Side-chain swaps in a nanobody against a restriction alleviation protein

The starting design is a 124-residue nanobody (VHH), modelled with its three binding loops, CDR1 to CDR3, spread over strands and adjoining loops of its target, a restriction alleviation protein. All structures and outcomes here come from computation, with no laboratory measurement behind them.

Target sequence: MVEMDNLKPCPFCGGEVAIAEGGYRQTRWMYVTRGNKENRCNCYVIMESKTYNFDSSEKDKEKIKADLIEAWNKRIYKS

Starting design: DVQLVESGGGLVQPGGSLRLSCAASGFTSYDSTMGWFRQAPGKEREFIGAILWYNSKEYYAVSEKGRFTISRDNSKNTLYLQMNSLRPEDTAVYYCAALERPIIIDDIEGYDYWGQGTLVTVSS

Here is the predicted structure of the unmutated complex.
């Protein structure tokens, strides 16, 4: 059985977010931004991953994506 | 609907300067990318530079060596291209392009919206 982290909604408005990929020349990055549905986030939030090379292994890219999801899903302001 | 309209093209002498404008309408996304491309007669369309809207970071083709500057008007959906020290080889149709979705900034195939183009002729 494989467990996968899901991208939580925006902590400010509850709206849908999605991960997009940016790039220039050989440099790439992923970022959390608004989703594509009507309930999408409108808070202008952006969270970027660290950069990677366009020919990085799929394993490295998956780790970078997982780290971004973990960072986005982290909610510290309670307890 | 997204619409892009370029203006400011024309005839200019070598060494001269020209400023192109691209008026965008229908954009509401803060994660848009807008850029400039050009196509010289008989050549493939090439990337000039682009701005990532959410952080205003500018990206330029290496070949331009600081002769071209991209900017935007934050109060309007307008992109500019300032071209200095123009040369005959800069003669081309200049296109504004945009995308409301993630793209590889210098990948022409990633841009969904294109203006009609504006002709720049650099000749004596």
């Amino acid at each position: 059985m494989v467990e996968m982290d899901n991208l939580k909604p925006c902590p400010f408005c509850g709206g849908e977010v999605a991960i997009a990929e940016g790039g220039y020349r050989q440099t790439r990055w992923m970022y959390v931004t608004r989703g594509n549905k009507e309930n999408r986030c409108n808070c202008y939030v952006i969270m970027e991953s660290k950069t990677y090379n366009f020919d990085s292994s799929e394993k490295d890219k998956e780790k970078i994506k997982a780290d971004l999801i973990e960072a986005w899903n982290k909610r510290i302001y309670k307890s | 609907d997204v619409q892009l309209v370029e203006s400011g093209g024309g005839l200019v002498q070598p060494g001269g300067s020209l400023r192109l404008s691209c008026a965008a309408s229908g954009f509401t996304s803060y994660d848009s990318t807008m850029g400039w491309f050009r196509q010289a007669p008989g050549k493939e369309r090439e990337f000039i530079g682009a701005i990532l809207w959410y952080n205003s970071k500018e990206y330029y083709a290496v070949s331009e060596k600081g002769r071209f500057t991209i900017s935007r008007d934050n109060s309007k959906n307008t992109l500019y291209l300032q071209m200095n020290s123009l040369r005959p080889e800069d003669t081309a149709v200049y296109y504004c392009a945009a995308l409301e979705r993630p793209i590889i900034i210098d990948d022409i195939e990633g841009y969904d919206y294109w203006g009609q183009g504006t002709l720049v002729t650099v000749s004596s």

Numbering runs sequentially along each chain, without an antibody scheme. In CDR1, binder Tyr30 lies against target Arg34, Tyr44, Val45 and Ile46, and binder Asp31 forms a salt bridge with that arginine. In CDR2, Tyr54 hydrogen-bonds to target Trp29 and Glu48. CDR3 runs along the target from Ala20 to Arg25, while framework residues meet target Tyr24 and Arg25. Every swap is made in the binder, on the current lead, which at first is this design.

Is the Ile103→Arg, Ile104→Ser mutant a weaker or stronger partner for the target?

Result: Apparently neither; it is predicted to be about equal, and the lead stays. In CDR3, serine gives up the isoleucine's packing against target Gly23 and Arg28, while Arg103 gains a main-chain hydrogen bond with that glycine. Binder Arg101 also bonds to the backbone of target Gly35. The gains may offset the loss.

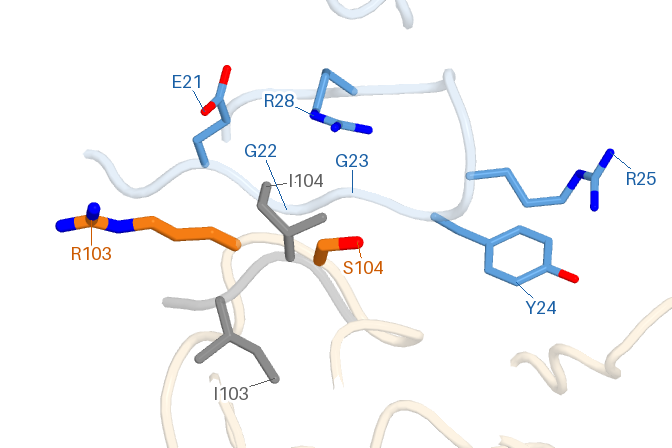
Ile103→Arg and Ile104→Ser beside target Glu21 to Arg25 and Arg28, with old side chains gray, new ones orange and target residues blue. Here and below, any dashes link polar atoms that lie close in one sampled model; the text follows the consensus of the predictions, so the two can differ.

Would the Tyr30→Asn, Asp106→Lys mutant be a stronger or a weaker candidate for binding?

Result: Far weaker, the prediction suggests, and it is dropped. Tyr30 had spread its ring over target Tyr44, Val45 and Ile46, and Asp106 in CDR3 had touched target Tyr24 and bonded to the backbone of target Arg25. The mutant cannot be placed reliably. Either the smaller side chain or the reversed charge could be responsible.

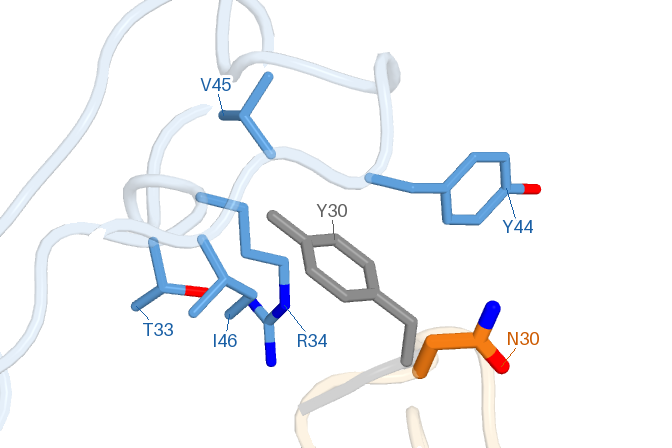
Tyr30→Asn, laid onto the earlier pose, with target Thr33, Arg34 and Tyr44 to Ile46.

Does the Trp53→Gly, Ile104→Asp mutant bind more tightly than the current lead?

Result: No; predicted binding is much weaker, with no dependable pose, and the lead stands. Ile104 had rested on target Gly23 and Arg28, whereas Trp53 had no consistent contact. Glycine might loosen CDR2, but this pair cannot separate that effect from the aspartate's.

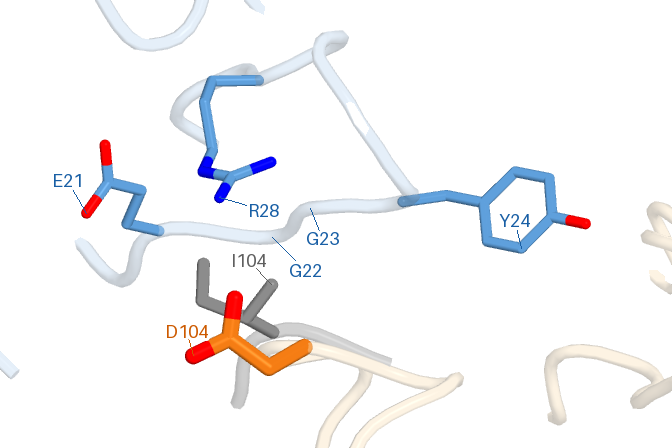
Ile104→Asp near target Glu21 to Tyr24 and Arg28.

How should the Pro102→Thr, Ile104→Asp mutant rank against the current lead?

Result: Above it in predicted binding, and both swaps are carried forward. Pro102 only leaned on target Ala20. Threonine, which brings a hydroxyl and a backbone NH, hydrogen-bonds to the target backbone at Glu21 and Gly23, and both bonds to and lies against target Tyr31. Binder Ile103 settles onto target Glu21 and Gly22, and binder Asn55 bonds to target Glu48, although Asp104 hardly reaches the target and CDR1 loses some hydrogen bonds.

The swaps are not isolated, so the credit belongs to the pair. Since Asp104 is acceptable here, the previous failure may owe more to removing Trp53.

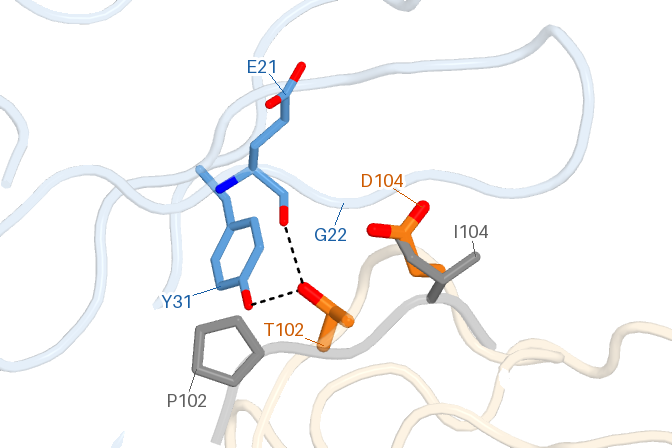
Pro102→Thr and Ile104→Asp, with the old binder laid onto the new pose, near target Glu21, Gly22 and Tyr31.

Is Tyr30→Ile with Tyr59→Phe a neutral change as far as binding goes?

Result: Yes, about neutral in the prediction, and neither is kept. Ile30 covers target Tyr44 and Ile46 as the tyrosine did. Phe59, in CDR2, keeps its ring against target Tyr24 and also meets target Trp29, while binder Asp31 gains a hydrogen bond to target Thr33. Nonpolar bulk seems sufficient at both swapped positions.

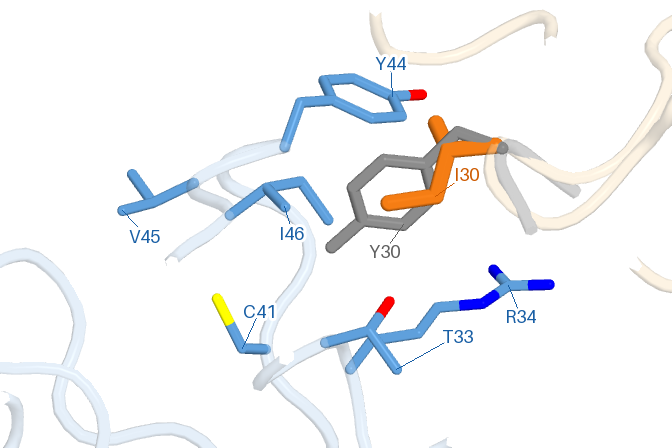
Tyr30→Ile among target Thr33, Arg34, Cys41 and Tyr44 to Ile46.

Does Tyr30→Ile alone make a weaker or stronger partner?

Result: Neither, as modelled, so the lead is unchanged. Isoleucine again takes over the contact with target Tyr44 and Ile46. Binder Asp31 gains its bond to target Thr33, and binder Asn55 loses its bond to target Glu48. This patch apparently does not require an aromatic ring, and comparison with the previous mutant suggests that the hydroxyl of binder Tyr59 adds little.

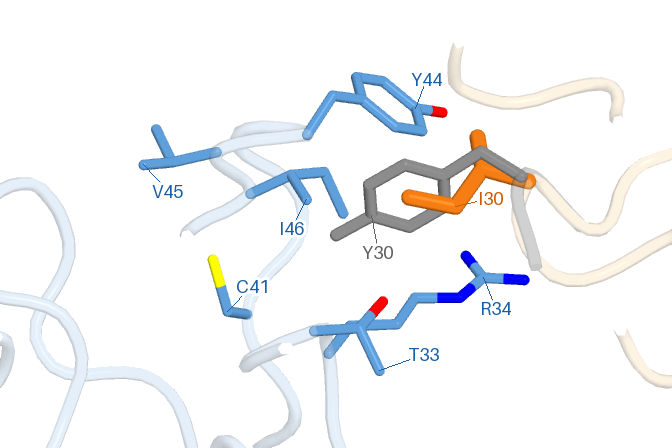
Tyr30→Ile with target Tyr44, Val45 and Ile46 and nearby Thr33, Arg34 and Cys41.

Would the Thr28→Tyr, Tyr59→Gln mutant be a stronger or a weaker candidate?

Result: Much weaker by prediction; it finds no convincing placement and is discarded. Thr28 in CDR1 only grazed target Arg34, while Tyr59 lay against target Tyr24. Flexible, polar glutamine is plausibly a poor substitute for a ring that phenylalanine could supply, though added bulk at position 28 may also hurt.

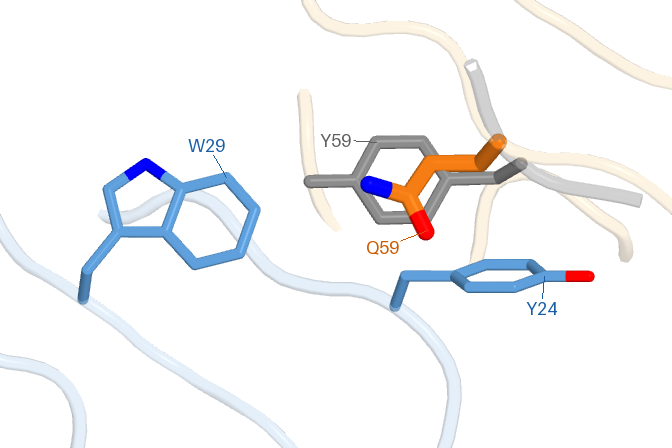
Tyr59→Gln beside target Tyr24 and Trp29.

Does the Leu52→Ile mutant bind more tightly than the current lead?

Result: Yes, it is predicted to bind more tightly, and it becomes the lead. Both side chains sit in CDR2 against target Trp29. Elsewhere, binder Ser29 regains a hydrogen bond and binder Asp31 a salt bridge, both with target Arg34, while binder Asn55 lets go of target Glu48. Isoleucine branches closer to the backbone and may adjust how the loops sit, but its own contact does not explain the gain.

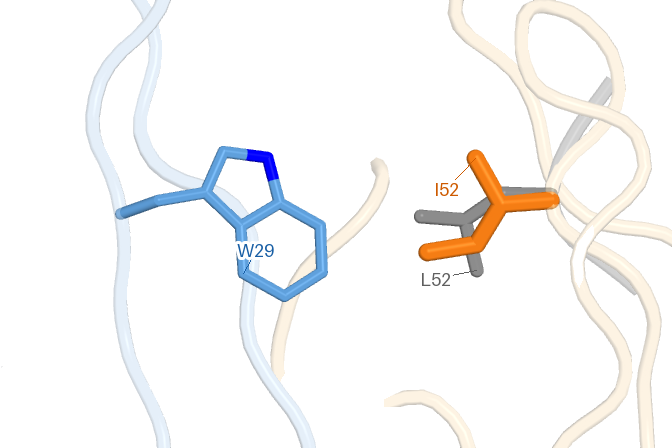
Leu52→Ile next to target Trp29.

Where should the Tyr54→Met mutant rank against the current lead?

Result: Far below it in computed binding, and Tyr54 stays. This CDR2 tyrosine hydrogen-bonds to target Trp29 and Glu48 while fitting against target Tyr31, Ile46 and Glu48. With methionine, no trustworthy pose emerges. The single swap shows that the position matters, probably because the site suits a flat ring tipped with a polar group, and methionine offers neither.

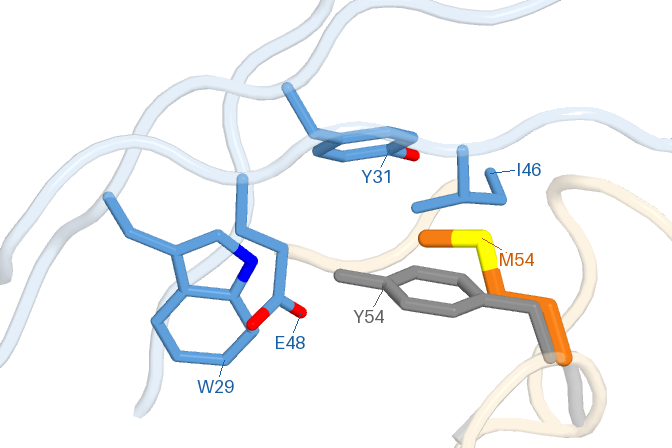
Tyr54→Met, laid onto the earlier pose, among target Trp29, Tyr31, Ile46 and Glu48.

Is Thr102→Pro with Ile103→His a neutral change?

Result: No, it is predicted to be highly detrimental and is rejected. Proline still touches target Tyr31 but loses the threonine's hydrogen bonds. Histidine merely brushes the strand, where isoleucine had rested on target Glu21, Gly22 and Arg28. Binder Tyr54 also loses its bond to target Trp29. New bonds from binder Asp31 and Arg101 apparently cannot make up for a looser CDR3.

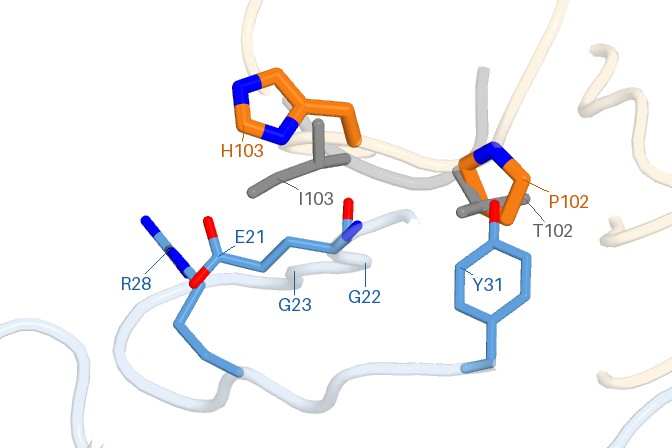
Thr102→Pro and Ile103→His near target Glu21 to Gly23, Arg28 and Tyr31.

Is the Asp31→Asn, Ile52→Glu mutant a weaker or stronger partner?

Result: Far weaker, it appears from the prediction, which leaves its pose uncertain; the lead holds. Asparagine removes the charge that paired with target Arg34, and glutamate puts a charge where isoleucine met the ring of target Trp29. Either could be costly.

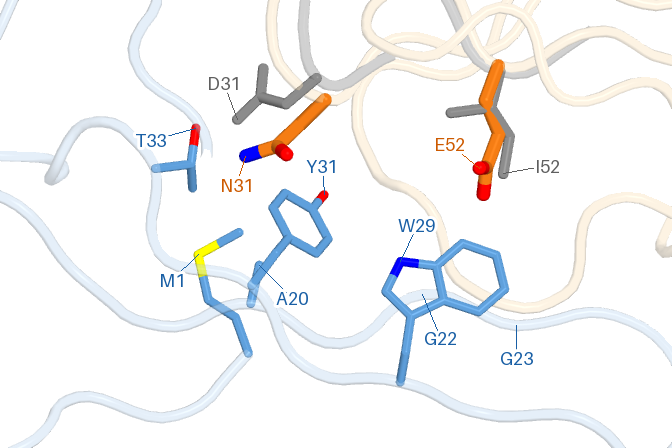
Asp31→Asn and Ile52→Glu, laid onto the earlier pose, with target residues including Trp29, Tyr31 and Thr33.

Would Tyr30→Phe with Asp106→Leu give a stronger or a weaker candidate?

Result: A much weaker one, as computed, with no settled pose, and it is set aside. In the current lead, Tyr30 hydrogen-bonds to target Thr33 and the backbone of target Arg34, and Asp106 lies against target Tyr24. Phenylalanine lacks the hydroxyl, but so did the isoleucine tolerated earlier, so suspicion falls more on position 106.

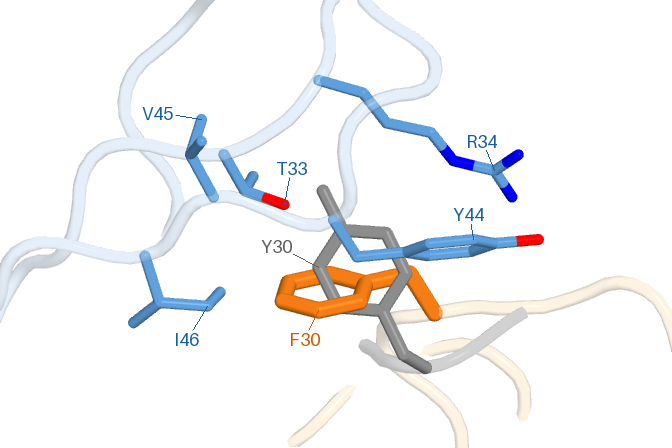
Tyr30→Phe, laid onto the earlier pose, beside target Thr33, Arg34 and Tyr44 to Ile46.

Does the mutant with only Thr102→Pro bind more tightly than the current lead?

Result: No; modelled binding is far weaker, and threonine is retained. Proline contacts target Trp29 and Tyr31 and keeps a main-chain bond with target Gly23, but the hydrogen bonds to target Glu21 and Tyr31 disappear. New contacts elsewhere, including a salt bridge from binder Glu100 to target Arg34, do not rescue it. This isolates threonine's advantage over proline, which may lie in its hydrogen bonding or its freer backbone.

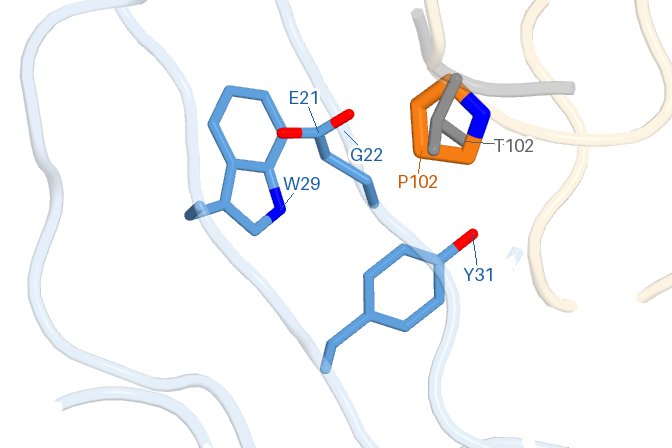
Thr102→Pro near target Glu21, Gly22, Trp29 and Tyr31.

How should the Thr102→Ser, Ile103→His mutant be ranked?

Result: Below the current lead in predicted binding, so it is not adopted. Serine keeps hydrogen bonds with target Gly23 and Tyr31, but loses the bond to target Glu21 and the packing against that tyrosine. Histidine again makes only glancing contact. The setback is milder than with proline and histidine, suggesting that a small polar residue preserves part of threonine's role. The remaining loss could come from either swap.

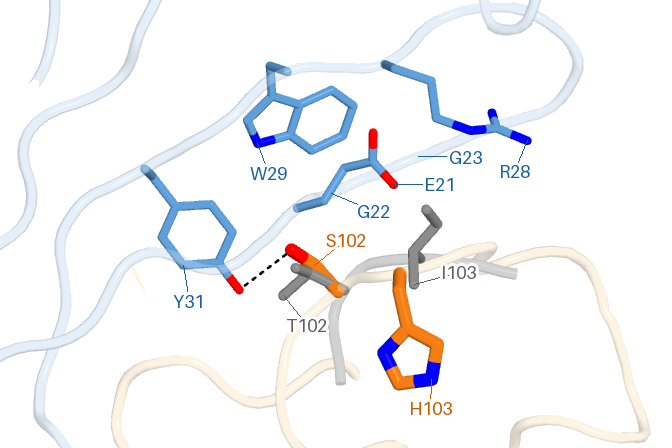
Thr102→Ser and Ile103→His with target Glu21 to Gly23, Arg28, Trp29 and Tyr31.

Is Asp106→Ile neutral for binding?

Result: No, it is expected to be severely detrimental, and aspartate remains. In the lead, Asp106 simply rests against target Tyr24, yet the mutant has no reliable pose. That contact does not explain so large an effect. Aspartate may support the shape of CDR3 or suit the positive charge of nearby target Arg25, either of which would also fit the failed pairs containing lysine and leucine here.

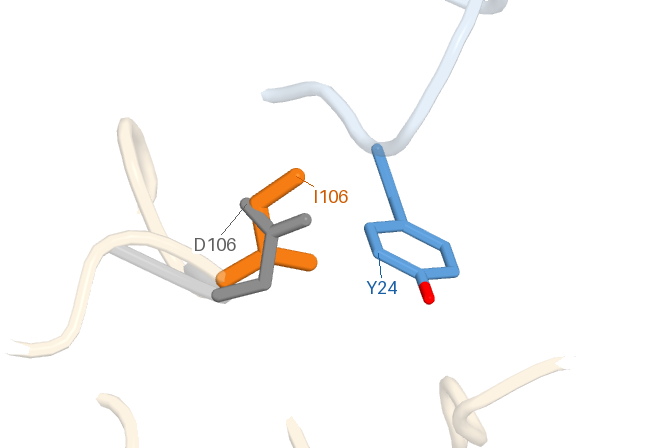
Asp106→Ile, laid onto the earlier pose, next to target Tyr24.

Is the Asp31→Ser, Thr102→Lys mutant a weaker or stronger partner?

Result: Much weaker, the prediction indicates, and the lead is kept. Serine cannot replace the salt bridge to target Arg34, and a long, charged lysine may not fit where threonine nestles between target Glu21, Gly23 and Tyr31. The mutant's placement is too uncertain to check either idea.

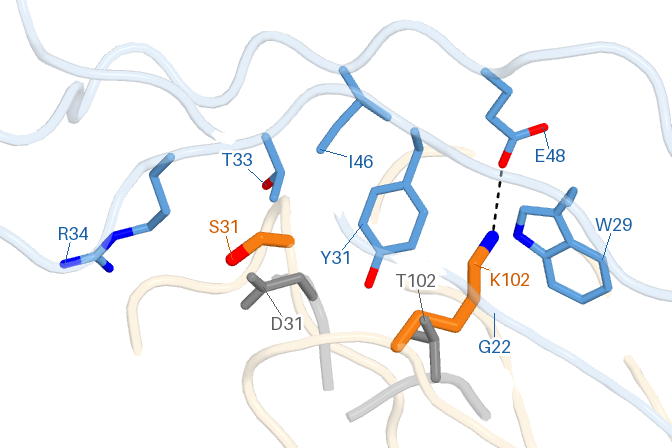
Thr102→Lys and Asp31→Ser with target residues including Gly22, Tyr31, Thr33 and Arg34.

Would the Thr102→Pro, Ile105→Val mutant be a stronger or a weaker candidate?

Result: Far weaker, it seems from the modelling, which yields no credible pose, and neither swap survives. Proline again removes the threonine's hydroxyl, and valine shortens a CDR3 side chain that touched target Tyr24. Proline alone was already very damaging, so little can be concluded about valine.

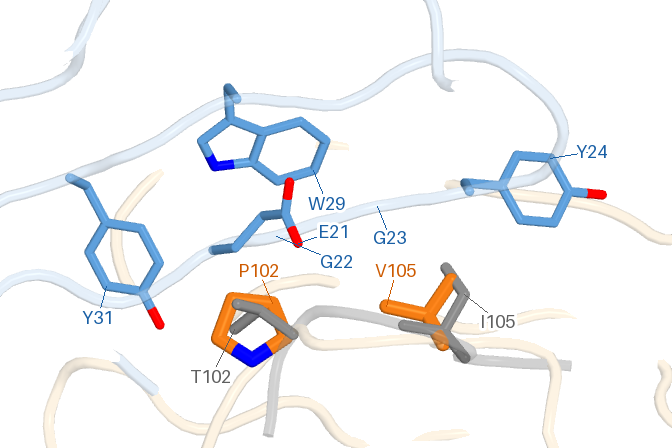
Thr102→Pro and Ile105→Val near target Glu21 to Tyr24, Trp29 and Tyr31.

Does the Ser29→Asn, Ile103→Lys mutant bind more tightly than the current lead?

Result: Yes, far more tightly by prediction, and it becomes the lead. In CDR1, Asn29 lies against target Arg34 where serine had hydrogen-bonded to it. Binder Tyr30 adds contact with target Val45, and binder Asp31 bonds to target Thr33 and presses against target Arg34. In CDR3, Lys103 trades the isoleucine's packing for a main-chain bond with target Gly23, while Thr102 releases its bonds to target Glu21 and Gly23. Framework Val62 loses touch with target Arg25.

Lysine forms no salt bridge, so the benefit may come from a reseating of both loops. Arginine at 103 made the same backbone bond in a pair that brought no gain, and neither swap here can take the credit alone.

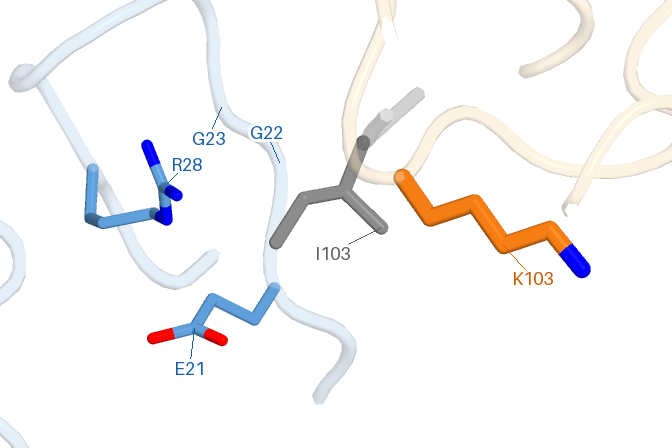
Ile103→Lys beside target Glu21 to Gly23 and Arg28.

How should the Arg101→Trp mutant rank against the current lead?

Result: About level in predicted binding, so arginine stays. In CDR3, Arg101 touches target Met1, Ala20, Thr33 and Arg34 and hydrogen-bonds along the target from Arg34 to Asn36. Tryptophan keeps only the contact with target Met1, while binder Glu100 gains a backbone bond to target Arg34 and binder Asp31 packs against target Thr33. The arginine's many contacts may be offset by repulsion from target Arg34, which would explain why losing them costs so little.

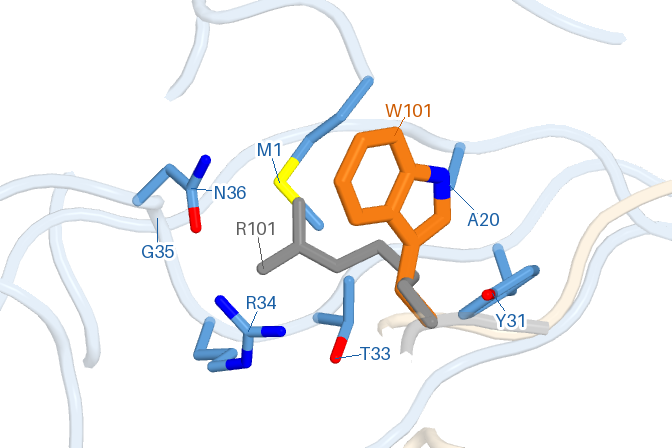
Arg101→Trp among target Met1, Ala20, Tyr31 and Thr33 to Asn36.

The best design overall carries Ser29→Asn, Leu52→Ile, Pro102→Thr, Ile103→Lys and Ile104→Asp. It ranks far above the start in predicted binding, and its interface is modelled with confidence.

Final design: DVQLVESGGGLVQPGGSLRLSCAASGFTNYDSTMGWFRQAPGKEREFIGAIIWYNSKEYYAVSEKGRFTISRDNSKNTLYLQMNSLRPEDTAVYYCAALERTKDIDDIEGYDYWGQGTLVTVSS

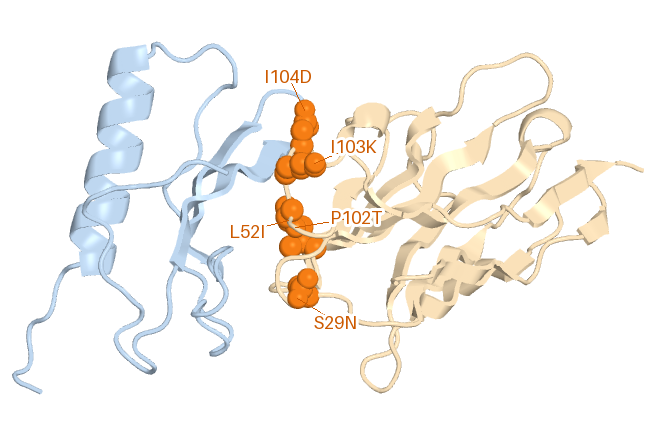
The whole final complex, with the target pale blue, the binder pale orange and side chains that differ from the start as orange spheres.

The predictions favor a binder whose CDR3 pairs its backbone with target Gly23, as Lys103 and Ile105 do in the final design. Around that pairing, they favor threonine at 102 beside target Tyr31 and aspartate at 106 beside target Tyr24 and Arg25. Binder Asp104 ends in a salt bridge with target Arg28, though its separate value is untested, and position 101 accepts arginine or tryptophan.

In CDR2, they favor tyrosine at 54 to bond with target Trp29 and Glu48, isoleucine over leucine at 52, and probably an aromatic ring at 59 against target Tyr24. In CDR1, tyrosine or isoleucine at 30 covers target Tyr44 and Ile46, while Asp31 and Asn29 engage target Arg34, with Asn29 supported only in combination with Lys103.

The clearest things to avoid in the binder are methionine at 54, proline at 102 and isoleucine at 106, each predicted to be very harmful alone. Glycine at 53, glutamate at 52, glutamine at 59, histidine at 103 and loss of the negative charge at 31 are also suspect, but that evidence comes only from paired swaps.